The target was excinuclease ABC subunit C from the Parcubacteria group.

Target sequence: MFSTYILQSDLDGGYYYGYTEQDVASRLLEHNEGKSPYTKKFRPWKIVWYASFVTKKQAQDFEKYLKTPSGHAFSRKRFL

Starting minibinder sequence: SREEREEILERVKSEVESEVADQEESGKPDAPFVFDFHLNGNRVEIFFNSKLSIEELIESVGQVLSFALESLQ

Predicted starting complex, target first:
């Protein structure tokens, strides 16, 4: 399964939008261990939403959409 | 097709209503929702860890499923 996910920072409440081929929980642990340059400054993070799809294309396309201004507005209205 | 979309929407409504009722009976209203759909060789798992109304959940789940099914074609 391939996943699009949204994290929220406990530090500043900001959101992070990502893609992973791992378990989303395993990916979260990597972020909270400081393995990603952008997310380590705002640790700790929690999972607030994800969707898992059977194809890489589905998950990457959905992540790409969510990272647009329209996608941010949509996710805040429908997921968060 | 319209008939396929109506069938999917009814499945989504049924699943969302069932999960919300189960959560209310559990006494843990802040627990996350996990939905897992198997449709025409497609599988979509969706996780929500936020407070949404039943109507918001139905719309959200339906829109993600629509996206997933359209992307296979």
């Amino acid at each position: 399964m391939f996943s699009t996910y949204i994290l929220q920072s406990d530090l500043d409440g900001g959101y992070y939008y990502g893609y992973t081929e791992q378990d989303v929980a395993s990916r979260l642990l990597e972020h909270n261990e400081g393995k990603s340059p952008y997310t380590k400054k705002f640790r700790p993070w929690k999972i607030v939403w994800y969707a898992s799809f059977v194809t890489k294309k589905q998950a990457q396309d959905f992540e790409k959409y969510l990272k647009t201004p329209s996608g941010h507005a949509f996710s805040r209205k429908r997921f968060l | 097709s319209r008939e396929e979309r109506e069938e999917i929407l009814e499945r989504v409504k049924s699943e969302v209503e069932s999960e919300v009722a189960d959560q209310e009976e559990s006494g843990k209203p802040d627990a996350p929702f996990v939905f897992d759909f198997h449709l025409n060789g497609n599988r979509v798992e969706i996780f929500f860890n936020s407070k949404l109304s039943i109507e918001e959940l139905i719309e959200s789940v339906g829109q993600v499923l629509s996206f997933a099914l359209e992307s296979l074609q």

All structures and effects on binding described here were computed predictions, and none was measured at the bench.

## Mutant 1: E59H, A68Y

The starting design served as the first template, and E59H and A68Y both altered its second helix. E59 had formed a salt bridge with target R78, while A68 had rested on target F53 and hydrogen-bonded through its backbone to target Q58. In the prediction, the pair appeared to impair binding. H59 only grazed R78, and Y68 lost the hydrogen bond. The tyrosine may have crowded binder F67, which let go of F53 and Q58.

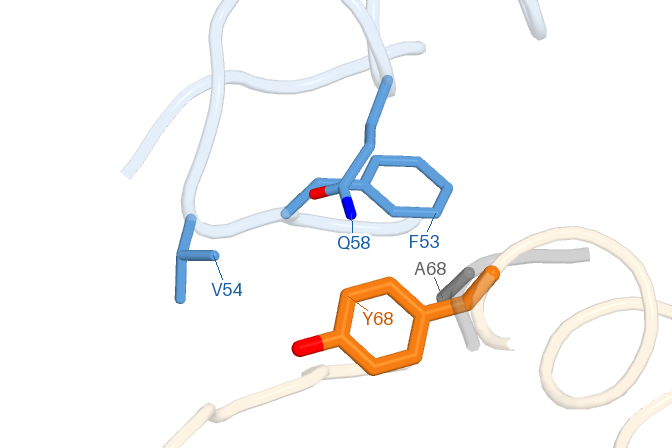
A68Y beside target F53, V54 and Q58, with the old side chain gray, the new one orange and target residues blue. Throughout, dashed lines are the polar contacts of just the one model drawn; the text goes by what most predictions agree on, which may be fewer bonds.

## Mutant 2: E45Y, F47D, L52W, L72T

E45Y and F47D changed the binder's second strand, whose backbone had paired with target S52 and Y50, with F47 covering target I47 through Y50. L52W and L72T replaced marginal contacts. This form was predicted to perform far worse than the template. No reliable binding pose emerged, so contacts could not explain the loss, though an aspartate would plausibly be costly against that hydrophobic stretch.

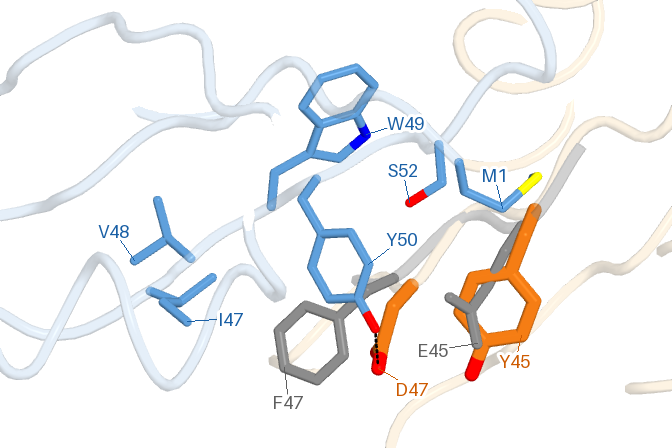
F47D and E45Y with target M1, I47 through Y50, and S52.

## Mutant 3: N42P, F67I

N42P changed a strand residue at the interface's edge, and F67I removed a ring lying against target F53, Q58, D61 and F62. The modelled binder ranked far below the template. I67 touched target F62 and Y65, while contacts with target M1 and L80 disappeared elsewhere. Proline, which lacks a backbone NH, may have distorted the strand, but its effect was not isolated.

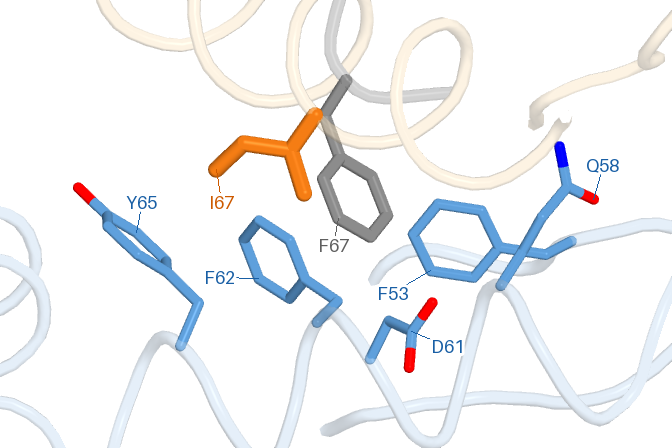
F67I among target F53, Q58, D61, F62 and Y65.

## Mutant 4: V34T, F47M, S60G

V34T lay away from the interface, F47M replaced the ring over target I47 through Y50, and S60G removed a serine that had touched target R78 and F79 and hydrogen-bonded to the R78 backbone. Predicted affinity increased, and this mutant became the template. M47 kept the strand pairing and most of the packing, G60 made little contact, and binder V64 reached target F62. Glycine perhaps let the helix settle closer, although any of the three could have contributed.

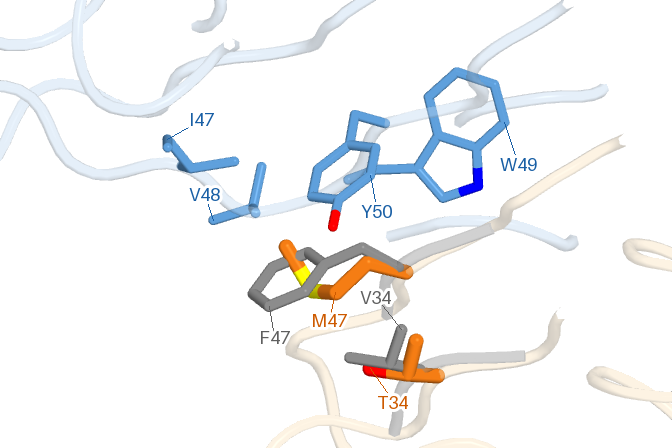
F47M and V34T, shown with target I47 through Y50.

## Mutant 5: F48W, A68S, L72P

F48W enlarged a ring seated against target W49 and F79. A68S changed the alanine on target F53, and L72P a leucine that had brushed target Q58. The combination was computed to be strongly affinity-reducing. W48 and S68 kept their neighbors and even added hydrogen bonds, but binder S50 lost target L80 and binder F67 lost F53. The bulkier indole or a proline near the helix end could have disturbed the fit.

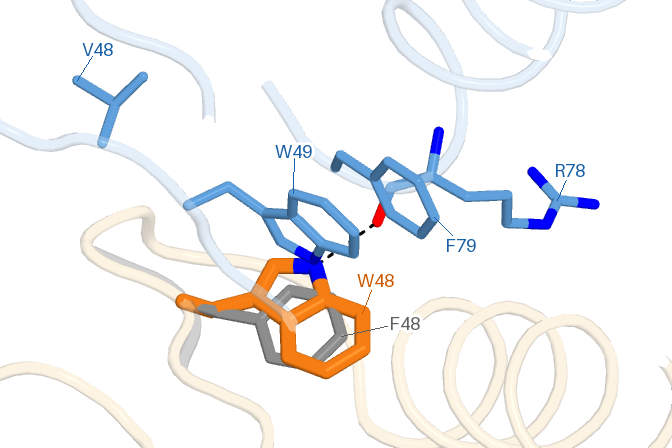
F48W beside target V48, W49, R78 and F79.

## Mutant 6: F48A, E59Q, G60S

F48A removed the ring from target W49 and F79, E59Q neutralized a partner of target R78, and G60S put serine back where glycine had made little contact. Modelled binding underperformed the template. S60 recovered its hydrogen bond, but Q59 lost the salt bridge, A48 scarcely reached W49, and binder I46 lost W49 too. A hollow left by the phenylalanine seemed a likely cost.

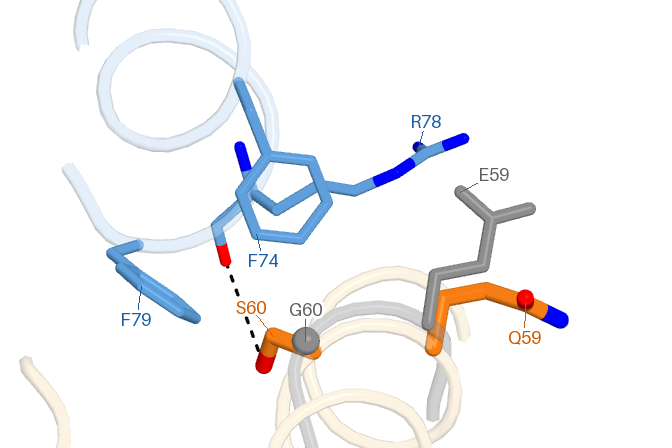
G60S and E59Q facing target F74, R78 and F79.

## Mutant 7: M47Y, G60L, Q63M

M47Y changed the residue over target I47, W49 and Y50, while G60L and Q63M changed helix positions facing target F74. The predictions suggested severely impaired binding. Y47 kept the methionine's contacts, and M63 added target F62. L60 pressed against target F74, R78 and F79, while binder V64 lost F79 and binder S50 lost target L80, as though the leucine had propped the helix away.

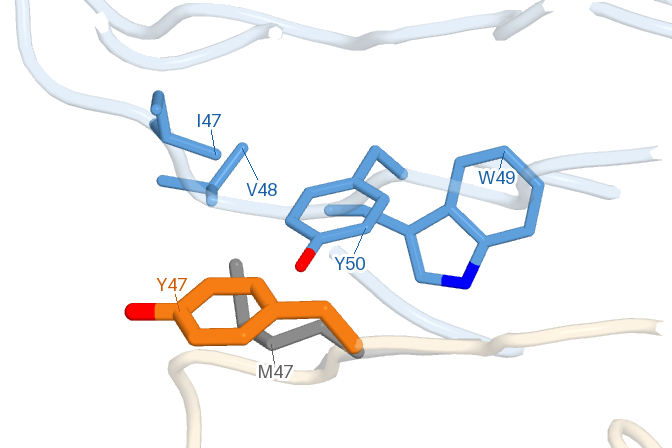
M47Y against target I47 through Y50.

## Mutant 8: V44I, F48L, L52E, E56D

V44I, F48L and L52E altered hydrophobic residues that together had covered target F53, W49 and F79, and E56D shortened an acid beside target R78. Against the target, this form was expected to perform worse than the template. D56 gained a salt bridge to R78, but neither L48 nor E52 held F79, and I44 only skimmed F53. The lost packing probably outweighed the new charge pair.

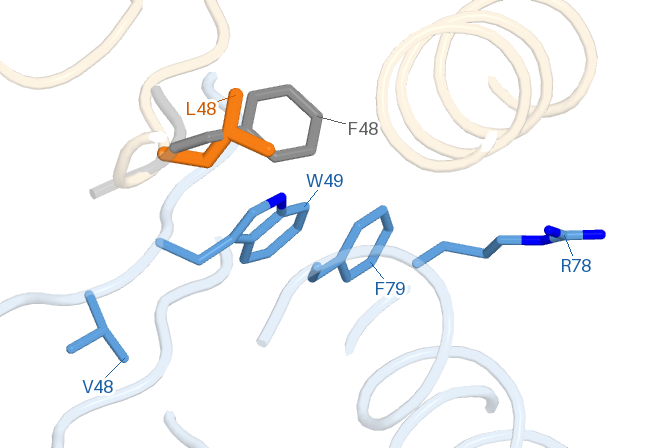
F48L near target V48, W49, R78 and F79.

## Mutant 9: E45Y, V64W, A68Y

E45Y, V64W and A68Y introduced three aromatics. E45 had paired with the target S52 backbone, V64 had nestled among target F53, F62 and F79, and A68 had touched F53. The binder's predicted rank fell far below the template's. Y45 gained contacts, but W64 exchanged F62 and F79 for target A51, and Y68 lay on target V54 and Q58. The two helix rings were probably too large for this close-fitting face.

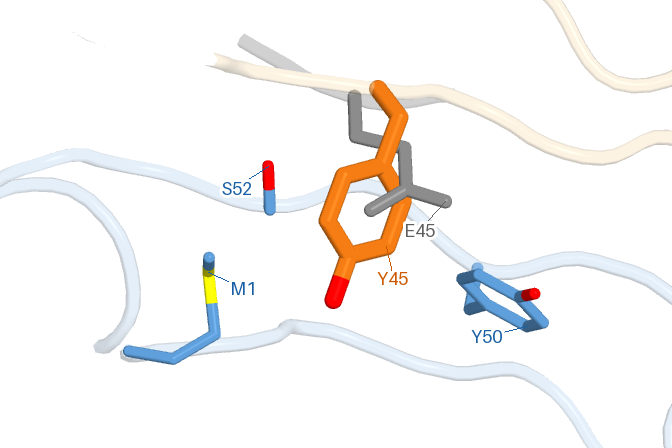
E45Y with target M1, Y50 and S52.

## Mutant 10: N49K, E56D

N49K replaced a loop asparagine hydrogen-bonded to the backbones of target I47 and V48, and E56D again shortened the glutamate touching target R78. Computed affinity rose, making this the new template. K49 kept the V48 backbone bond but lost the one to I47, and D56 took over the R78 salt bridge from binder E59. Aspartate had made that bridge in mutant 8 too, suggesting that its reach suited R78, though the lysine may have shared the credit.

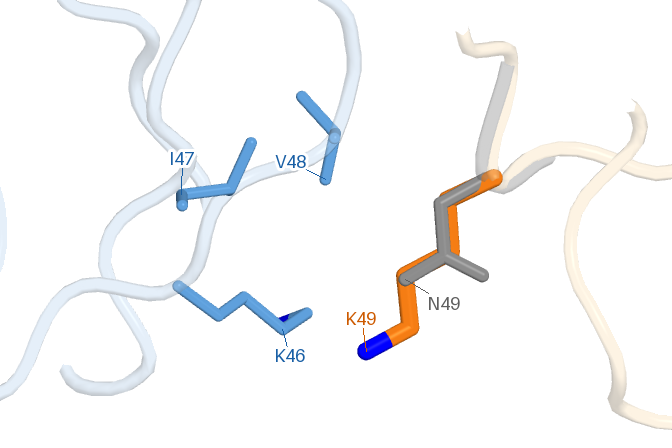
N49K alongside target K46, I47 and V48.

## Mutant 11: I46F, M47R, L52T, L72Q

I46F and M47R changed two strand residues that had both touched target W49. L52T replaced a contact with target F79, and L72Q a glancing one with target Q58. In the modelled complex, the set sharply reduced affinity. F46 and R47 both lost W49, and T52 lost F79. Backbone pairing with target Y50 survived, but apparently could not make up for the missing hydrophobic contacts.

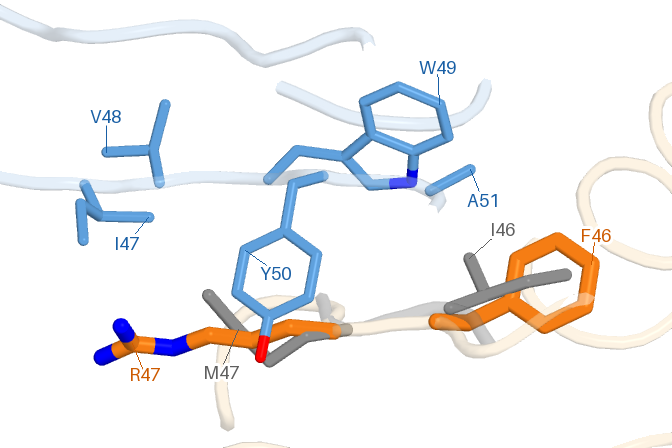
M47R and I46F along target I47 through A51.

## Mutant 12: S50A, L52V, G60D, V64A

S50A and L52V trimmed loop residues touching target L80 and F79. G60D added charge where glycine had hardly made contact, and V64A shrank the valine among target W49, F53, F62 and F79. Predicted binding fell far short of the template's. There was no trustworthy pose to inspect, but a carboxylate near aromatic rings and a cavity at binder position 64 were both plausible causes.

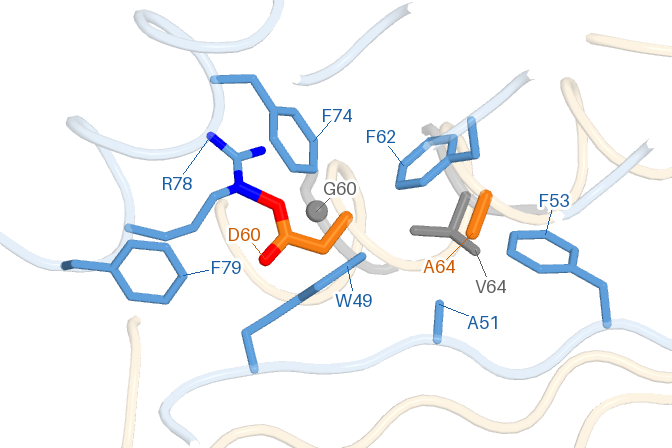
V64A and G60D with target W49, F53, F62, F74, R78 and F79.

## Mutant 13: K49I, F67Y, S71N, L72I

K49I changed the partner of target V48, and F67Y the ring against target Q58, D61 and F62. S71N and L72I replaced residues just brushing Q58. The mutations appeared to leave predicted binding about the same. I49 preserved the backbone bond, Y67 traded Q58 for target Y65, and N71 and I72 made no lasting contact. Binder position 49 was probably tolerant because its hydrogen bond needed only the main chain.

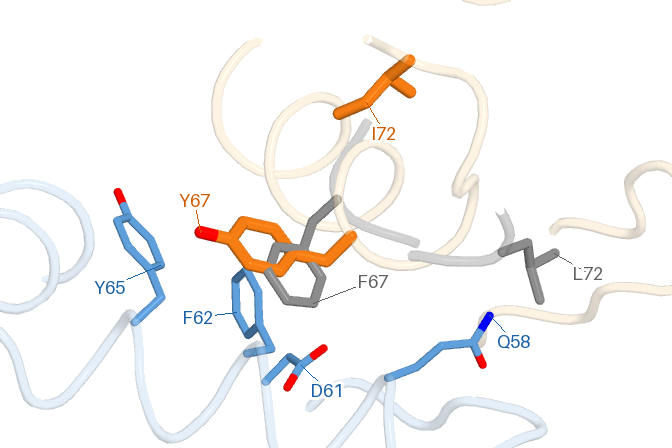
F67Y and L72I with target Q58, D61, F62 and Y65.

## Mutant 14: M47A, E59D, Q63R, V64I

M47A cut back the side chain over target I47, W49 and Y50. E59D, Q63R and V64I changed helix contacts with target R78, F74 and the aromatic cluster around F53, respectively. This form performed far worse than the template in the prediction. The three helix positions kept their partners, but A47 retained only Y50, and binder I46 lost target W49 and A51. Thinner strand packing was a likely cause, perhaps compounded by the extra bulk of I64.

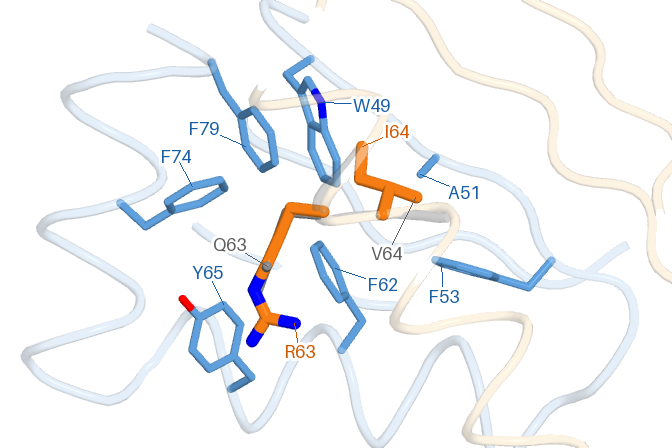
V64I and Q63R among target W49, F53, F62, F74 and F79.

## Mutant 15: E59R, L72R

E59R reversed a charge lying against target R78, and L72R replaced a leucine grazing target Q58. The binder was predicted to rank alongside the template. R59 still lay against R78 despite their like charges, and R72 had no stable partner. With binder D56 supplying the template's salt bridge, the charge at position 59 seemed to matter little.

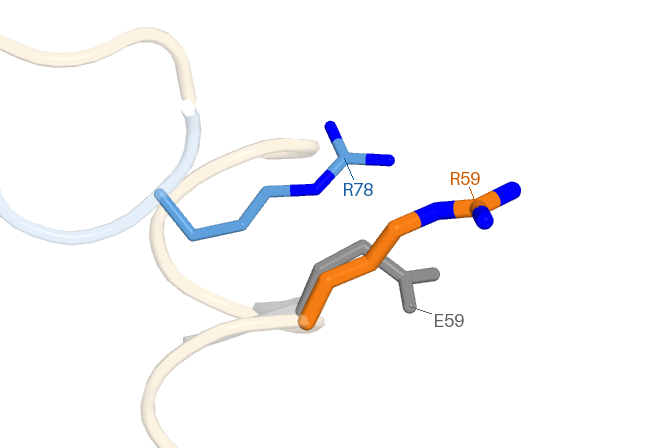
E59R next to target R78.

## Mutant 16: E45V, G60V

E45V changed a strand residue touching target M1 and paired with target S52, while G60V added a branched side chain near target F74, R78 and F79. Relative to the template, modelled affinity decreased steeply. V45 kept the pairing but lost M1. V60 contacted all three neighbors, while binder V64 lost F79 and binder S50 lost target L80. Leucine had come with the same losses in mutant 7, pointing to crowding at position 60.

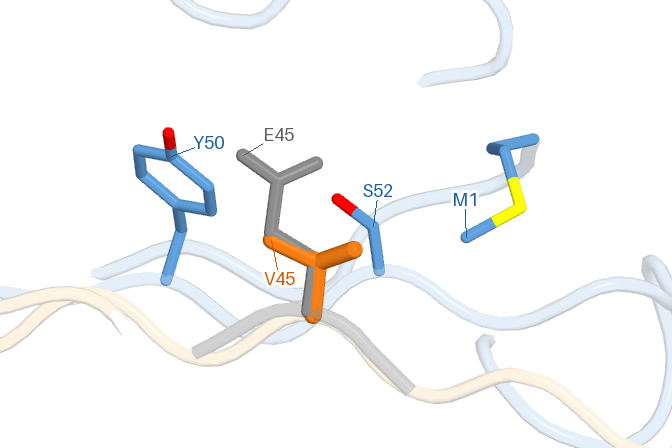
E45V beside target M1, Y50 and S52.

## Mutant 17: E45D, E59I

E45D shortened the glutamate touching target M1, and E59I made a contact with target R78 hydrophobic. The pair was computed to be roughly affinity-neutral. I59 kept R78 and added target F74. D45 lost M1 and kept its backbone bond, just as valine had, which strengthened the suspicion that G60V had caused the previous mutant's drop.

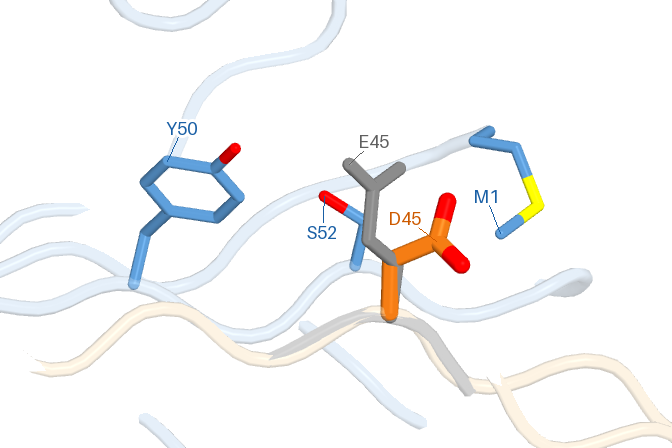
E45D beside target M1, Y50 and S52.

## Mutant 18: R11I, L52K, F67Q, L72A

R11I lay in the first helix, off the interface, and L72A at its fringe. L52K replaced the loop leucine on target F79, and F67Q the ring on target Q58, D61 and F62. This variant outperformed the template in predicted binding and replaced it. K52 lay along target R78 and F79 and hydrogen-bonded to the backbones of target K77 and L80. Q67 touched F62 and target Y65, and binder S71 bonded to D61. Lysine plausibly preserved packing with its aliphatic stem while capping the target helix with its amine, though it was never tested alone.

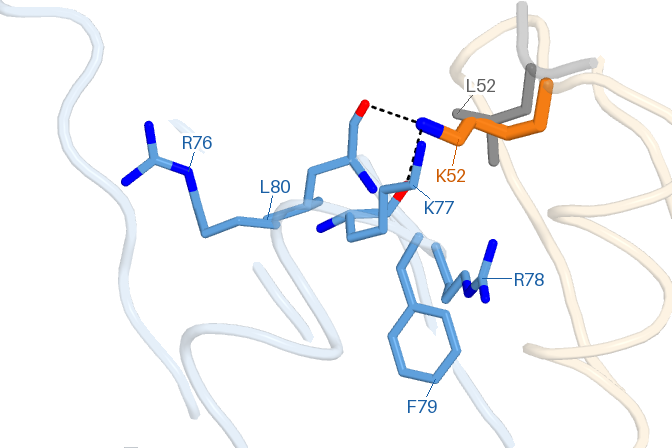
L52K beside target R76 through L80.

## Mutant 19: R43K, I46V, K49L, S50T

R43K and I46V changed strand contacts with target M1, W49 and A51, while K49L and S50T changed loop contacts with target V48 and L80. The set appeared to have little effect on modelled binding, and the template stayed. All four positions kept their partners, and L49 added target K46, though binder V64 lost target F79. The new side chains probably filled much the same space.

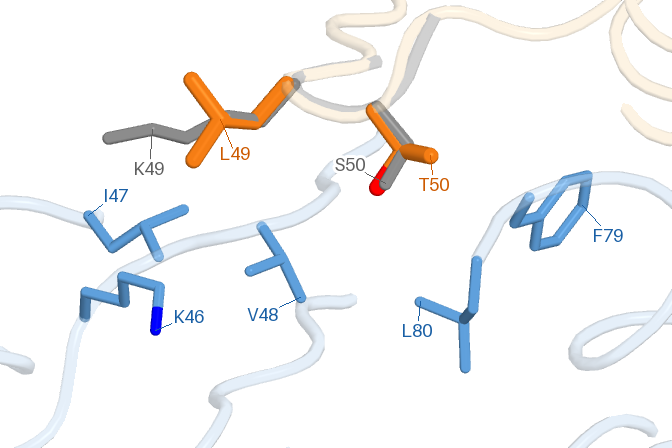
K49L and S50T with target K46, I47, V48, F79 and L80.

## The design and its target

Mutant 18 was the best design overall, predicted to bind far better than the start. It carried R11I, V34T, F47M, N49K, L52K, E56D, S60G, F67Q and L72A.

Final sequence: SREEREEILEIVKSEVESEVADQEESGKPDAPFTFDFHLNGNRVEIMFKSKKSIEDLIEGVGQVLSQALESAQ

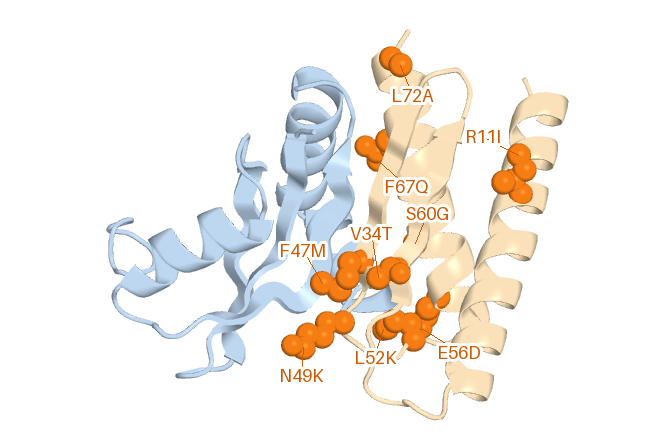
The final complex, with the target pale blue, the binder pale orange and side chains that differ from the start as orange spheres.

The predictions favored a binder that paired its backbone at positions 45, 47 and 49 with target S52, Y50 and V48, and covered the hydrophobic surface around target W49 with I46 or V46, M47 and F48. On the binder's helix they favored glycine at 60, valine at 64 among the target's aromatics, and alanine at 68. Near the target's C-terminus, they favored binder D56 to pair with the basic side chains and binder K52 to bond to the backbone. Binder positions 49, 59, 67 and 72 accepted several kinds of side chain.

Because mutations always came in groups, these preferences remained inferences. The predictions argued against bulk or charge at 60, large rings at 64 and 68, new prolines in the strand or helix, and small or charged replacements that weakened the strand's hold on target W49.